# Antibody variants against a Ruminococcus Se/S carrier-like protein

The target, a Se/S carrier protein-like domain-containing protein from Ruminococcus: MLECKAAMVSYTQANRAKRVLQQHGISSAIYRLEHLGPEGCGFVLNANADCGRVSALLSREGIPFRSPQEGRDVR

The starting antibody Fv: VH: QVELVQSGAEVKKPGESLKISCKGSGYTFTDHMIGWVRQAPGKGLEWMGEIDPEYGFIEYSPSFQGQVTISADKSISTAYLQWSSLKASDTAMYYCARVSDKSIAFDYWGQGTLVTVSS VL: DIALTQPASVSGSPGQSITISCTGTSSDPGSLEFLSWYQQHPGKAPKLMIYEVSKRPSGVSNRFSGSKSGNTASLTISGLQAEDEADYYCSSRDHTTNSAVFGGGTKLTVL

This is the structural model for those sequences.
């Protein structure tokens, strides 16, 4: 099972990312980071796809994100 | 300095169409989503949905999906709420509210638009 | 699918502290992390009083504080004043749909 977590600088950018991913059949959820990261990101987008695909889609749309990390869902 | 100014009160009959507006100023309009909130007379607040005015993405409450249309014109910093055919049960106060980019709370509210629909 | 339950009314005397509760019906982890509180005086638009459970916007009196225990959030108003008489709403968001929801509202009466 593939999961990608990316830090987002704002709620608006996180929501844009979520909708872009949804248009490509990728579900996701937005969570508040407990503490702001060094880059000032306060949100995490948790997408149900590998980080390669998530990063490519968000970069294509010009949506900023940070520190994409593969997460493990159940297999 | 952030301000949301809504269009004036409306008195309508069932079956008529209506489009009300919410103009934002004092901030970069496209940096924030705008939500719409209904308050029926003597009742509580109900979230209807919200729009990303840059991308045009809209989220509707399930209770209002198909009942209203939310839109925006970013060139004039304005969001809209629209009915194609009003019902008496649409009588309410309608607020627009800005979604905070950091807290995701509704940090600034319009003054409200009273819509009265009576036969 | 989040629902927020508030008491219909609470009351207190000037100078006292009162607490308004807001209970989520979902056991979803983090269902209240975006919880906010709004004050609404009659005929006026709501005003944001608390965001992210316990944070105050600039310009909101420190007499207003927020907290959470389990799936119940609380708004506490200390040093109650006549102008605190208003309706109070909690609101939160669903992590998956990003839909917002409001509680049913609580009427605060200052006696």
């Amino acid at each position: 099972m593939l999961e990608c977590k990316a830090a987002m600088v704002s709620y608006t950018q996180a929501n844009r990312a979520k909708r872009v991913l949804q248009q490509h059949g990728i579900s996701s959820a937005i969570y508040r980071l407990e503490h702001l990261g060094p880059e000032g990101c306060g949100f995490v987008l948790n997408a149900n796809a590998d980080c390669g695909r998530v990063s490519a889609l968000l970069s294509r749309e010009g949506i900023p994100f940070r520190s994409p990390q593969e997460g493990r869902d159940v297999r | 300095q952030v301000e949301l100014v809504q269009s004036g009160a409306e008195v309508k009959k069932p079956g008529e169409s209506l489009k009300i507006s919410c103009k934002g100023s004092g901030y970069t309009f496209t940096d924030h989503m705008i939500g719409w909130v209904r308050q029926a007379p003597g009742k509580g607040l109900e979230w209807m949905g919200e729009i990303d005015p840059e991308y045009g993405f809209i989220e509707y409450s399930p209770s209002f999906q198909g009942q209203v249309t939310i839109s925006a014109d970013k060139s004039i910093s304005t969001a809209y709420l629209q009915w194609s055919s009003l019902k008496a049960s649409d009588t309410a106060m309608y607020y627009c509210a800005r979604v905070s980019d950091k807290s995701i709370a509704f940090d600034y509210w319009g003054q409200g638009t009273l819509v009265t629909v009576s036969s | 699918d989040i629902a927020l339950t508030q008491p219909a009314s609470v009351s207190g005397s000037p100078g006292q502290s009162i607490t308004i509760s807001c209970t989520g019906t979902s056991s979803d982890p983090g269902s209240l992390e975006f919880l906010s509180w709004y004050q609404q005086h009659p005929g006026k638009a709501p005003k944001l009083m608390i965001y992210e459970v316990s944070k105050r916007p600039s310009g909101v009196s420190n007499r207003f504080s927020g907290s959470k225990s389990g799936n119940t959030a609380s708004l506490t108003i200390s040093g109650l004043q006549a102008e605190d008489e208003a309706d109070y709403y909690c609101s939160s968001r669903d992590h998956t749909t990003n839909s917002a929801v409001f509680g049913g509202g609580t009427k605060l009466t200052v006696l």

The site spans a helical face bearing Tyr11, Thr12, Asn15, Arg16, Lys18 and Arg19, and neighboring strands bearing Ile30, Tyr31, Arg32 and Phe43. Target residues have no prefix, while H: and L: mark the antibody's heavy and light chains, each numbered sequentially. Every structure and binding effect described here is computed, not measured. Each mutant is built on and compared with the working design, the best so far.

## H:E54Y/L:N98H

What do aromatic rings do at these positions? Predicted binding stays about the same, and neither mutation is kept. H:Glu54 rests against Arg16, which the tyrosine only grazes. L:Asn98 hydrogen-bonds to Asn15 and touches Lys18, whereas histidine lies against Tyr11 and Ile30 and bonds to the Ile30 backbone. Elsewhere, H:Glu50 loses its bond to Tyr11 and L:Glu33 releases Arg32, so the changes may cancel.

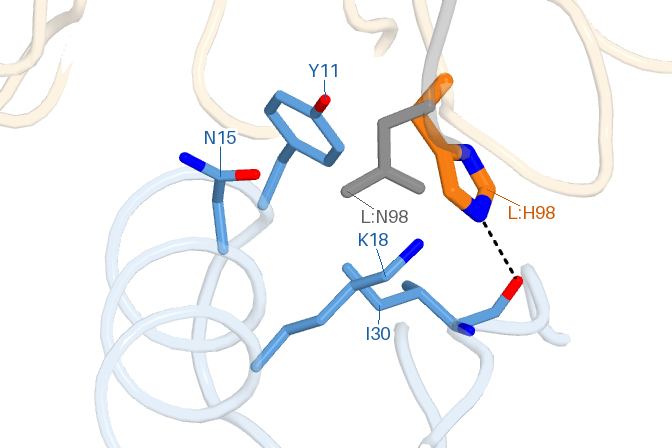
L:N98H, with the old side chain gray, the new one orange, and target residues Tyr11, Asn15, Lys18 and Ile30 blue. Here and below, any dashes link polar atoms that lie close in one sampled model; only those that persist from model to model count as bonds in the text.

## H:F57I

How does isoleucine compare with phenylalanine? It brings no clear predicted change, so H:Phe57 stays. Both side chains lie against Arg16 and Arg19, suggesting that an aliphatic group can stand in for the ring along these long arginines. Nearby hydrogen bonds rearrange: Arg16, for example, gains H:Tyr55 as a partner and loses the H:Thr30 backbone.

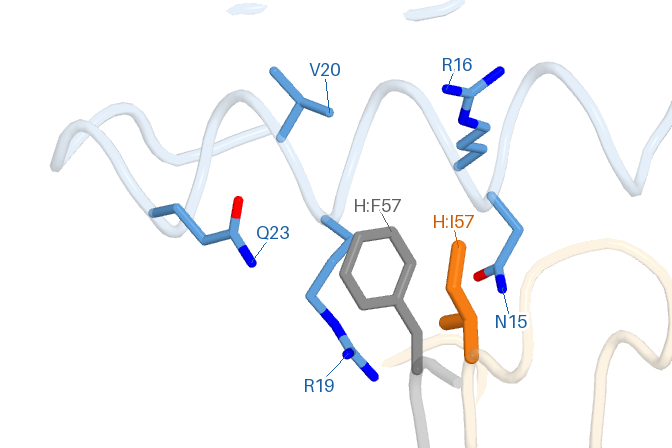
H:F57I beside Asn15, Arg16, Arg19, Val20 and Gln23.

## H:F57V

What happens with valine in the same place? This mutant is predicted to bind more weakly and is set aside. Valine touches Arg19 but no longer reaches Arg16. Hydrogen bonds from H:Tyr55 to the Glu61 backbone and from the H:Ile58 backbone to Arg19 also disappear. Poorer coverage of the helix may contribute, though these contacts alone do not establish a cause.

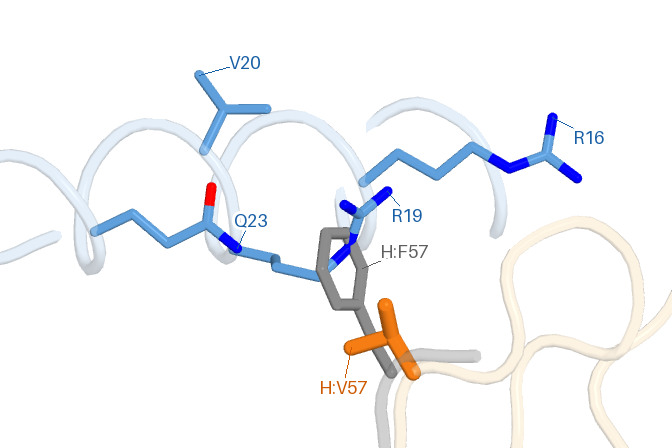
H:F57V with Arg16, Arg19, Val20 and Gln23.

## H:F57N

And with polar asparagine? Predicted binding is essentially unchanged, and phenylalanine remains. Asparagine keeps the Arg19 contact while giving up Arg16 and the same hydrogen bonds that valine loses. The lost contacts therefore do not explain why these two mutants fare differently.

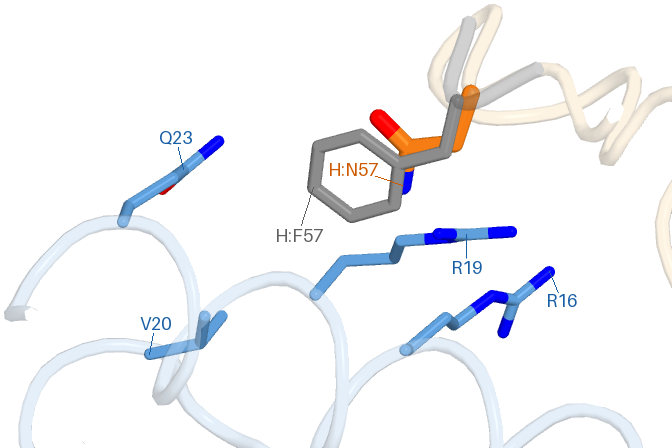
H:F57N near Arg16, Arg19, Val20 and Gln23.

## L:F34I

What follows from replacing a ring that faces the strands? There is no appreciable predicted gain or loss, and the working design stands. L:Phe34 lies against Tyr31 and Arg32, while isoleucine retains only Arg32. L:Glu33 releases Arg32, and Tyr11 loses its bond to H:Glu50 but gains contact with H:Met33. In this setting, the ring appears replaceable.

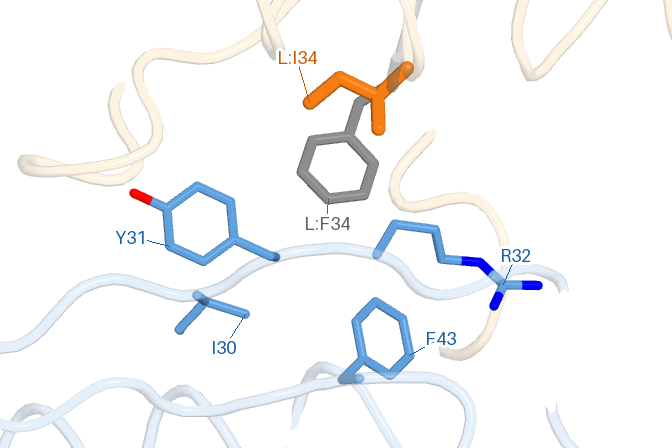
L:F34I among Ile30, Tyr31, Arg32 and Phe43.

## H:D101L

How does leucine fare in place of this CDR-H3 aspartate? The result is a predicted loss, so aspartate stays. Both residues touch Ser10 and pair with Tyr11 backbone to backbone, but leucine cannot reproduce the side-chain hydrogen bond to Thr12. L:His95 also loses a bond to the Ile30 backbone. A purely nonpolar side chain may be a poor match for this hydroxyl-rich spot.

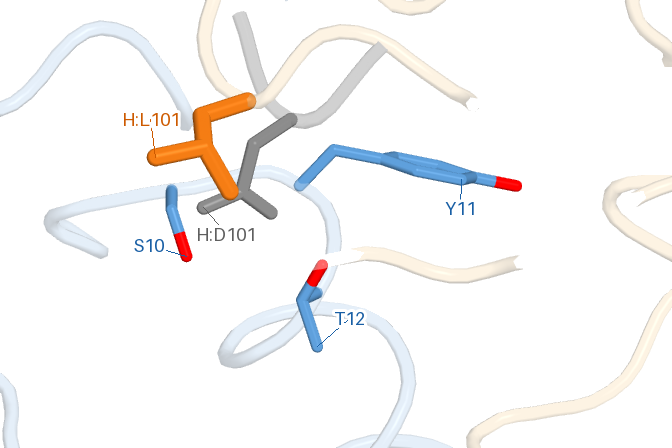
H:D101L alongside Ser10, Tyr11 and Thr12.

## H:I58Q

Does glutamine at H:58 alter binding? The prediction is about level, and the mutation is not kept. This position bonds to Arg19 through its backbone, which glutamine supplies just as isoleucine does. Across the interface, L:Glu33 releases Arg32 and L:His95 loses a bond to Ile30, without evident net cost.

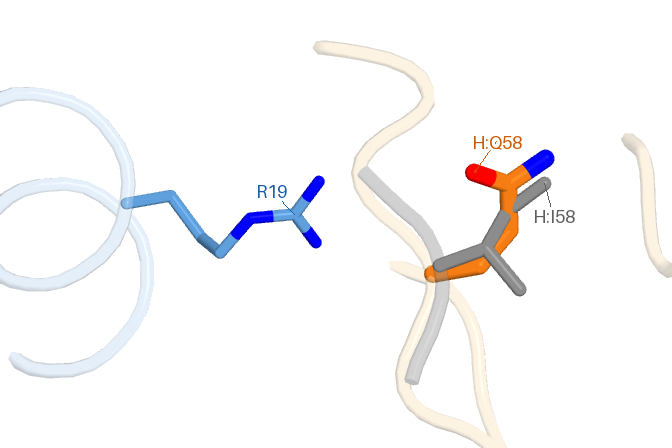
H:I58Q next to Arg19.

## H:F57W

What does a larger ring do at H:57? This mutant is predicted to bind more tightly and becomes the working design. Tryptophan lies against Arg16 and Arg19, as phenylalanine does. Meanwhile, L:Phe34 gains contact with Phe43, and H:Tyr55 loses its bond to Glu61. Since the ring's partners are unchanged, the reason is an inference: the broader, electron-rich indole may offer the arginines better packing and cation–π interactions.

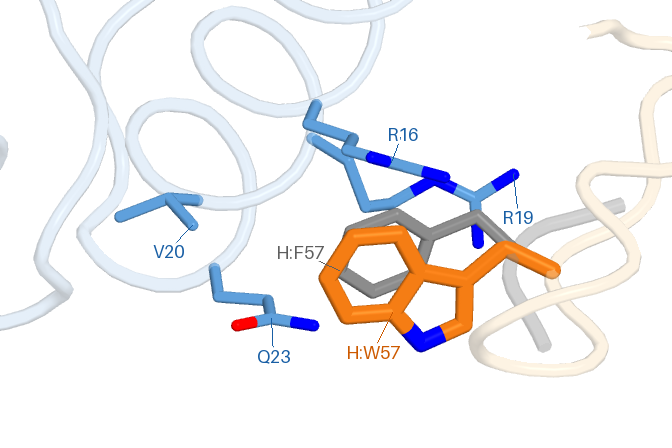
H:F57W with Arg16, Arg19, Val20 and Gln23.

## H:D52M

What if methionine replaces this CDR-H2 aspartate? A predicted loss follows, and the mutation is dropped. H:Asp52 sits against Arg16 and forms a salt bridge with it, whereas neutral methionine touches Asn15 instead. Arg16 also loses its contacts with H:Thr30 and H:Glu54, suggesting that the aspartate both balances the arginine's charge and positions it for its neighbors.

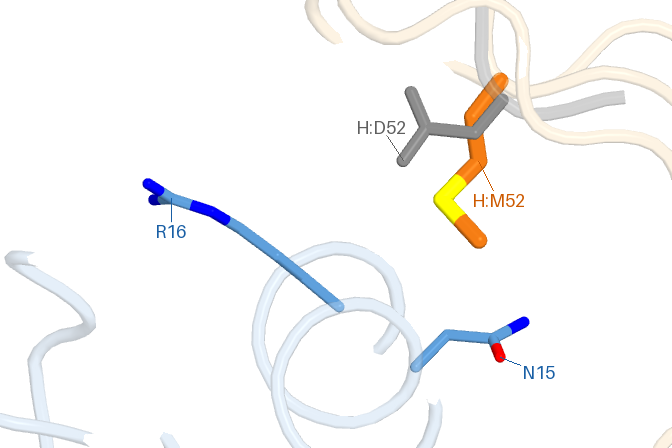
H:D52M beside Asn15 and Arg16.

## H:E54N

What about removing the nearby charge at H:54? Predicted binding hardly moves, so glutamate stays. H:Glu54 rests against Arg16 without forming a salt bridge, and the shorter asparagine scarcely reaches it. This contact seems to contribute little.

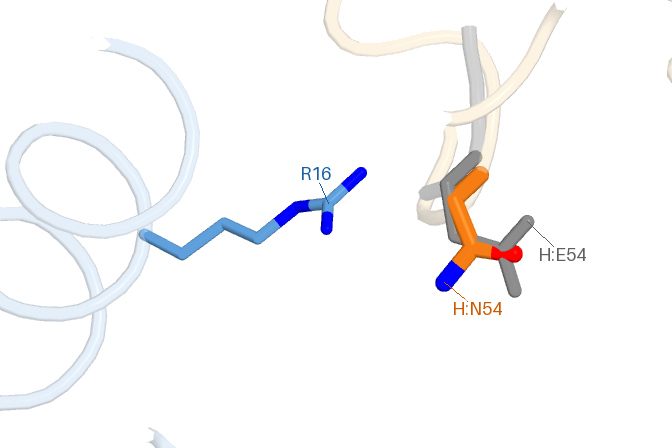
H:E54N near Arg16.

## H:H32N

How does asparagine compare with this CDR-H1 histidine? The mutant is predicted to bind about as tightly as the working design and is not adopted. Either residue only brushes Thr12, so there is probably little interaction to disturb.

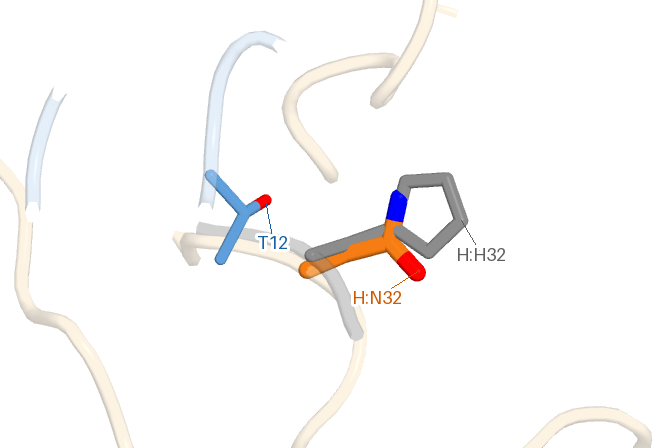
H:H32N next to Thr12.

## L:N98T

What does threonine do in CDR-L3? It gives a predicted gain and joins H:F57W in the working design. Threonine keeps the contact with Lys18 but, in this model, lacks asparagine's hydrogen bond to Asn15. Farther away, Arg32 loses both its packing against L:Glu52 and its closeness to the positively charged L:Lys55. Reduced repulsion might help, but the local contacts do not explain the result.

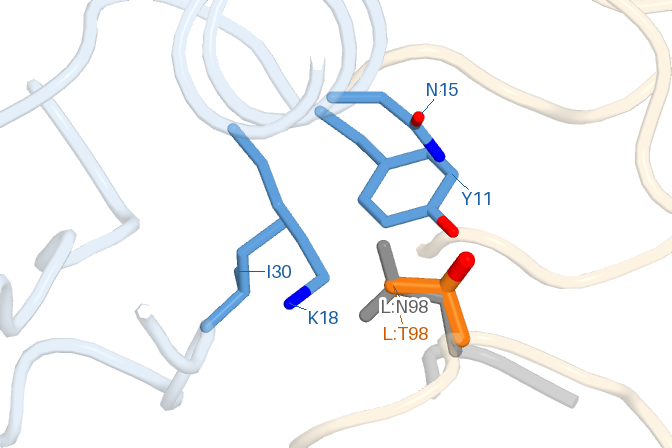
L:N98T among Tyr11, Asn15, Lys18 and Ile30.

## H:I104G/L:G30R

What happens when one loop sheds a side chain and another acquires one? The pair is predicted to bind more tightly, and both mutations are carried forward. H:Ile104 lies against Tyr11 and Phe43, while glycine merely skims Tyr11. L:Gly30 has no consistent target contact, but arginine reaches Tyr31 and hydrogen-bonds to the Arg32 backbone.

L:Glu33 also gains contact with Tyr31, and L:Phe34 with Tyr11 and Ile30. Removing isoleucine may let CDR-L1 settle closer while arginine fastens it to the strand, but neither mutation is tested alone, so neither can take the credit.

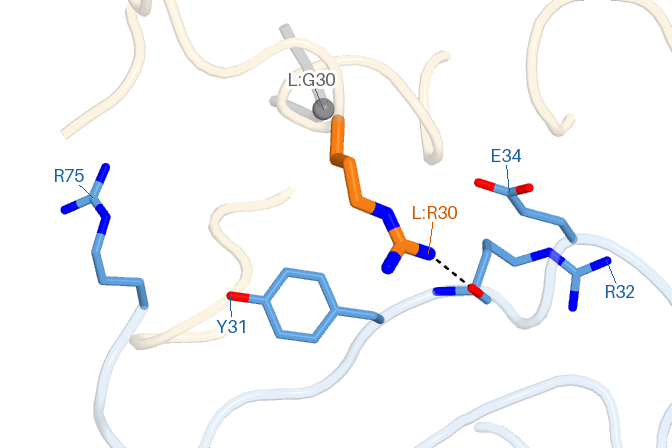
L:G30R with the target's Tyr31, Arg32, Glu34 and Arg75.

## H:D52W/L:T98S

How do tryptophan and serine fare together here? They bring a large predicted loss, and neither is kept. Tryptophan touches Thr12 and Arg16 but cannot form aspartate's salt bridge. Arg16 again loses H:Thr30 and H:Glu54, though it gains a bond to H:Tyr55. In the current working design, L:Thr98 bonds to Asn15 and touches Lys18; serine keeps only the bond. The resemblance to H:D52M points toward the missing salt bridge, although either mutation may contribute.

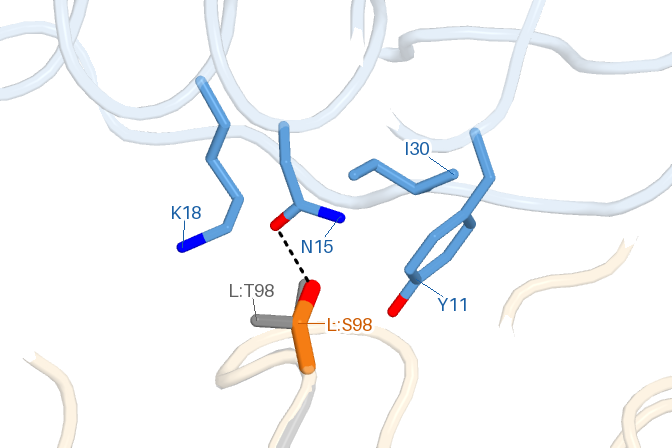
L:T98S beside Tyr11, Asn15, Lys18 and Ile30.

## H:E54G/H:D101Y

What comes of exchanging these acidic residues for glycine and tyrosine? The mutant is predicted to bind more weakly, leaving the working design in place. Glycine largely gives up Arg16. Tyrosine keeps aspartate's contacts with Ser10 and Tyr11, adds packing against Thr12 and Gln13, and bonds to Thr12 through its backbone.

Other contacts form too, but H:Ile58 loses its bond to Arg19, H:Val99 leaves Tyr11, and L:Phe34 leaves Arg32. Because other H:54 replacements appear tolerated, the bulky tyrosine is the likelier cause, though it is not isolated here.

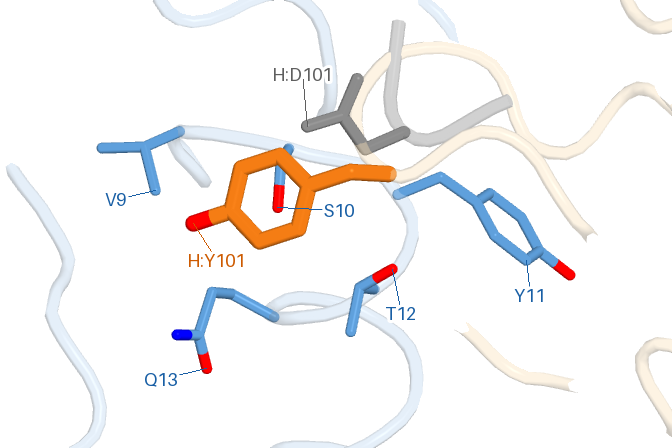
H:D101Y alongside Val9, Ser10, Tyr11, Thr12 and Gln13.

## The resulting design

The best design in the series carries H:F57W/H:I104G/L:G30R/L:N98T. It shows a large predicted gain over the start, and its interface is modelled with confidence.

Its sequence: VH: QVELVQSGAEVKKPGESLKISCKGSGYTFTDHMIGWVRQAPGKGLEWMGEIDPEYGWIEYSPSFQGQVTISADKSISTAYLQWSSLKASDTAMYYCARVSDKSGAFDYWGQGTLVTVSS VL: DIALTQPASVSGSPGQSITISCTGTSSDPRSLEFLSWYQQHPGKAPKLMIYEVSKRPSGVSNRFSGSKSGNTASLTISGLQAEDEADYYCSSRDHTTTSAVFGGGTKLTVL

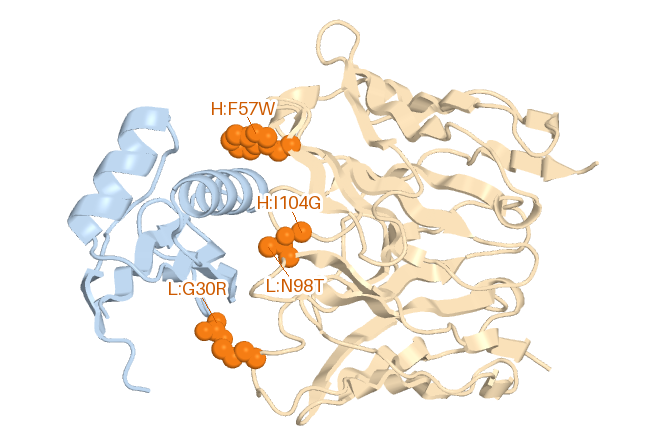
The whole final complex, with the target pale blue, the antibody pale orange, and side chains that differ from the start as orange spheres.

## What this target wants from a binder

Along the helix, the predictions favor aspartate at H:52 to pair with Arg16, and tryptophan at H:57, whose broad ring covers Arg16, Arg19 and Val20 in the final model. Arg19 also meets the H:Ile58 backbone and forms a salt bridge with H:Glu59. Compact, polar side chains are preferred at H:101, where aspartate sits beside Ser10 and Tyr11, and at L:98, where threonine meets Asn15 and Lys18.

Along the strands, the predictions favor arginine at L:30 together with glycine at H:104. In that setting, L:Phe34 nestles among Tyr11, Ile30, Tyr31, Arg32 and Phe43, while L:His95 pairs with the Ile30 backbone. Side-chain identity seems less important at H:32, H:54 and H:58.

The predictions argue against hydrophobic replacements at H:52, valine at H:57, and leucine or, less certainly, tyrosine at H:101. New contacts around a mutation should always be weighed against those lost elsewhere in the interface.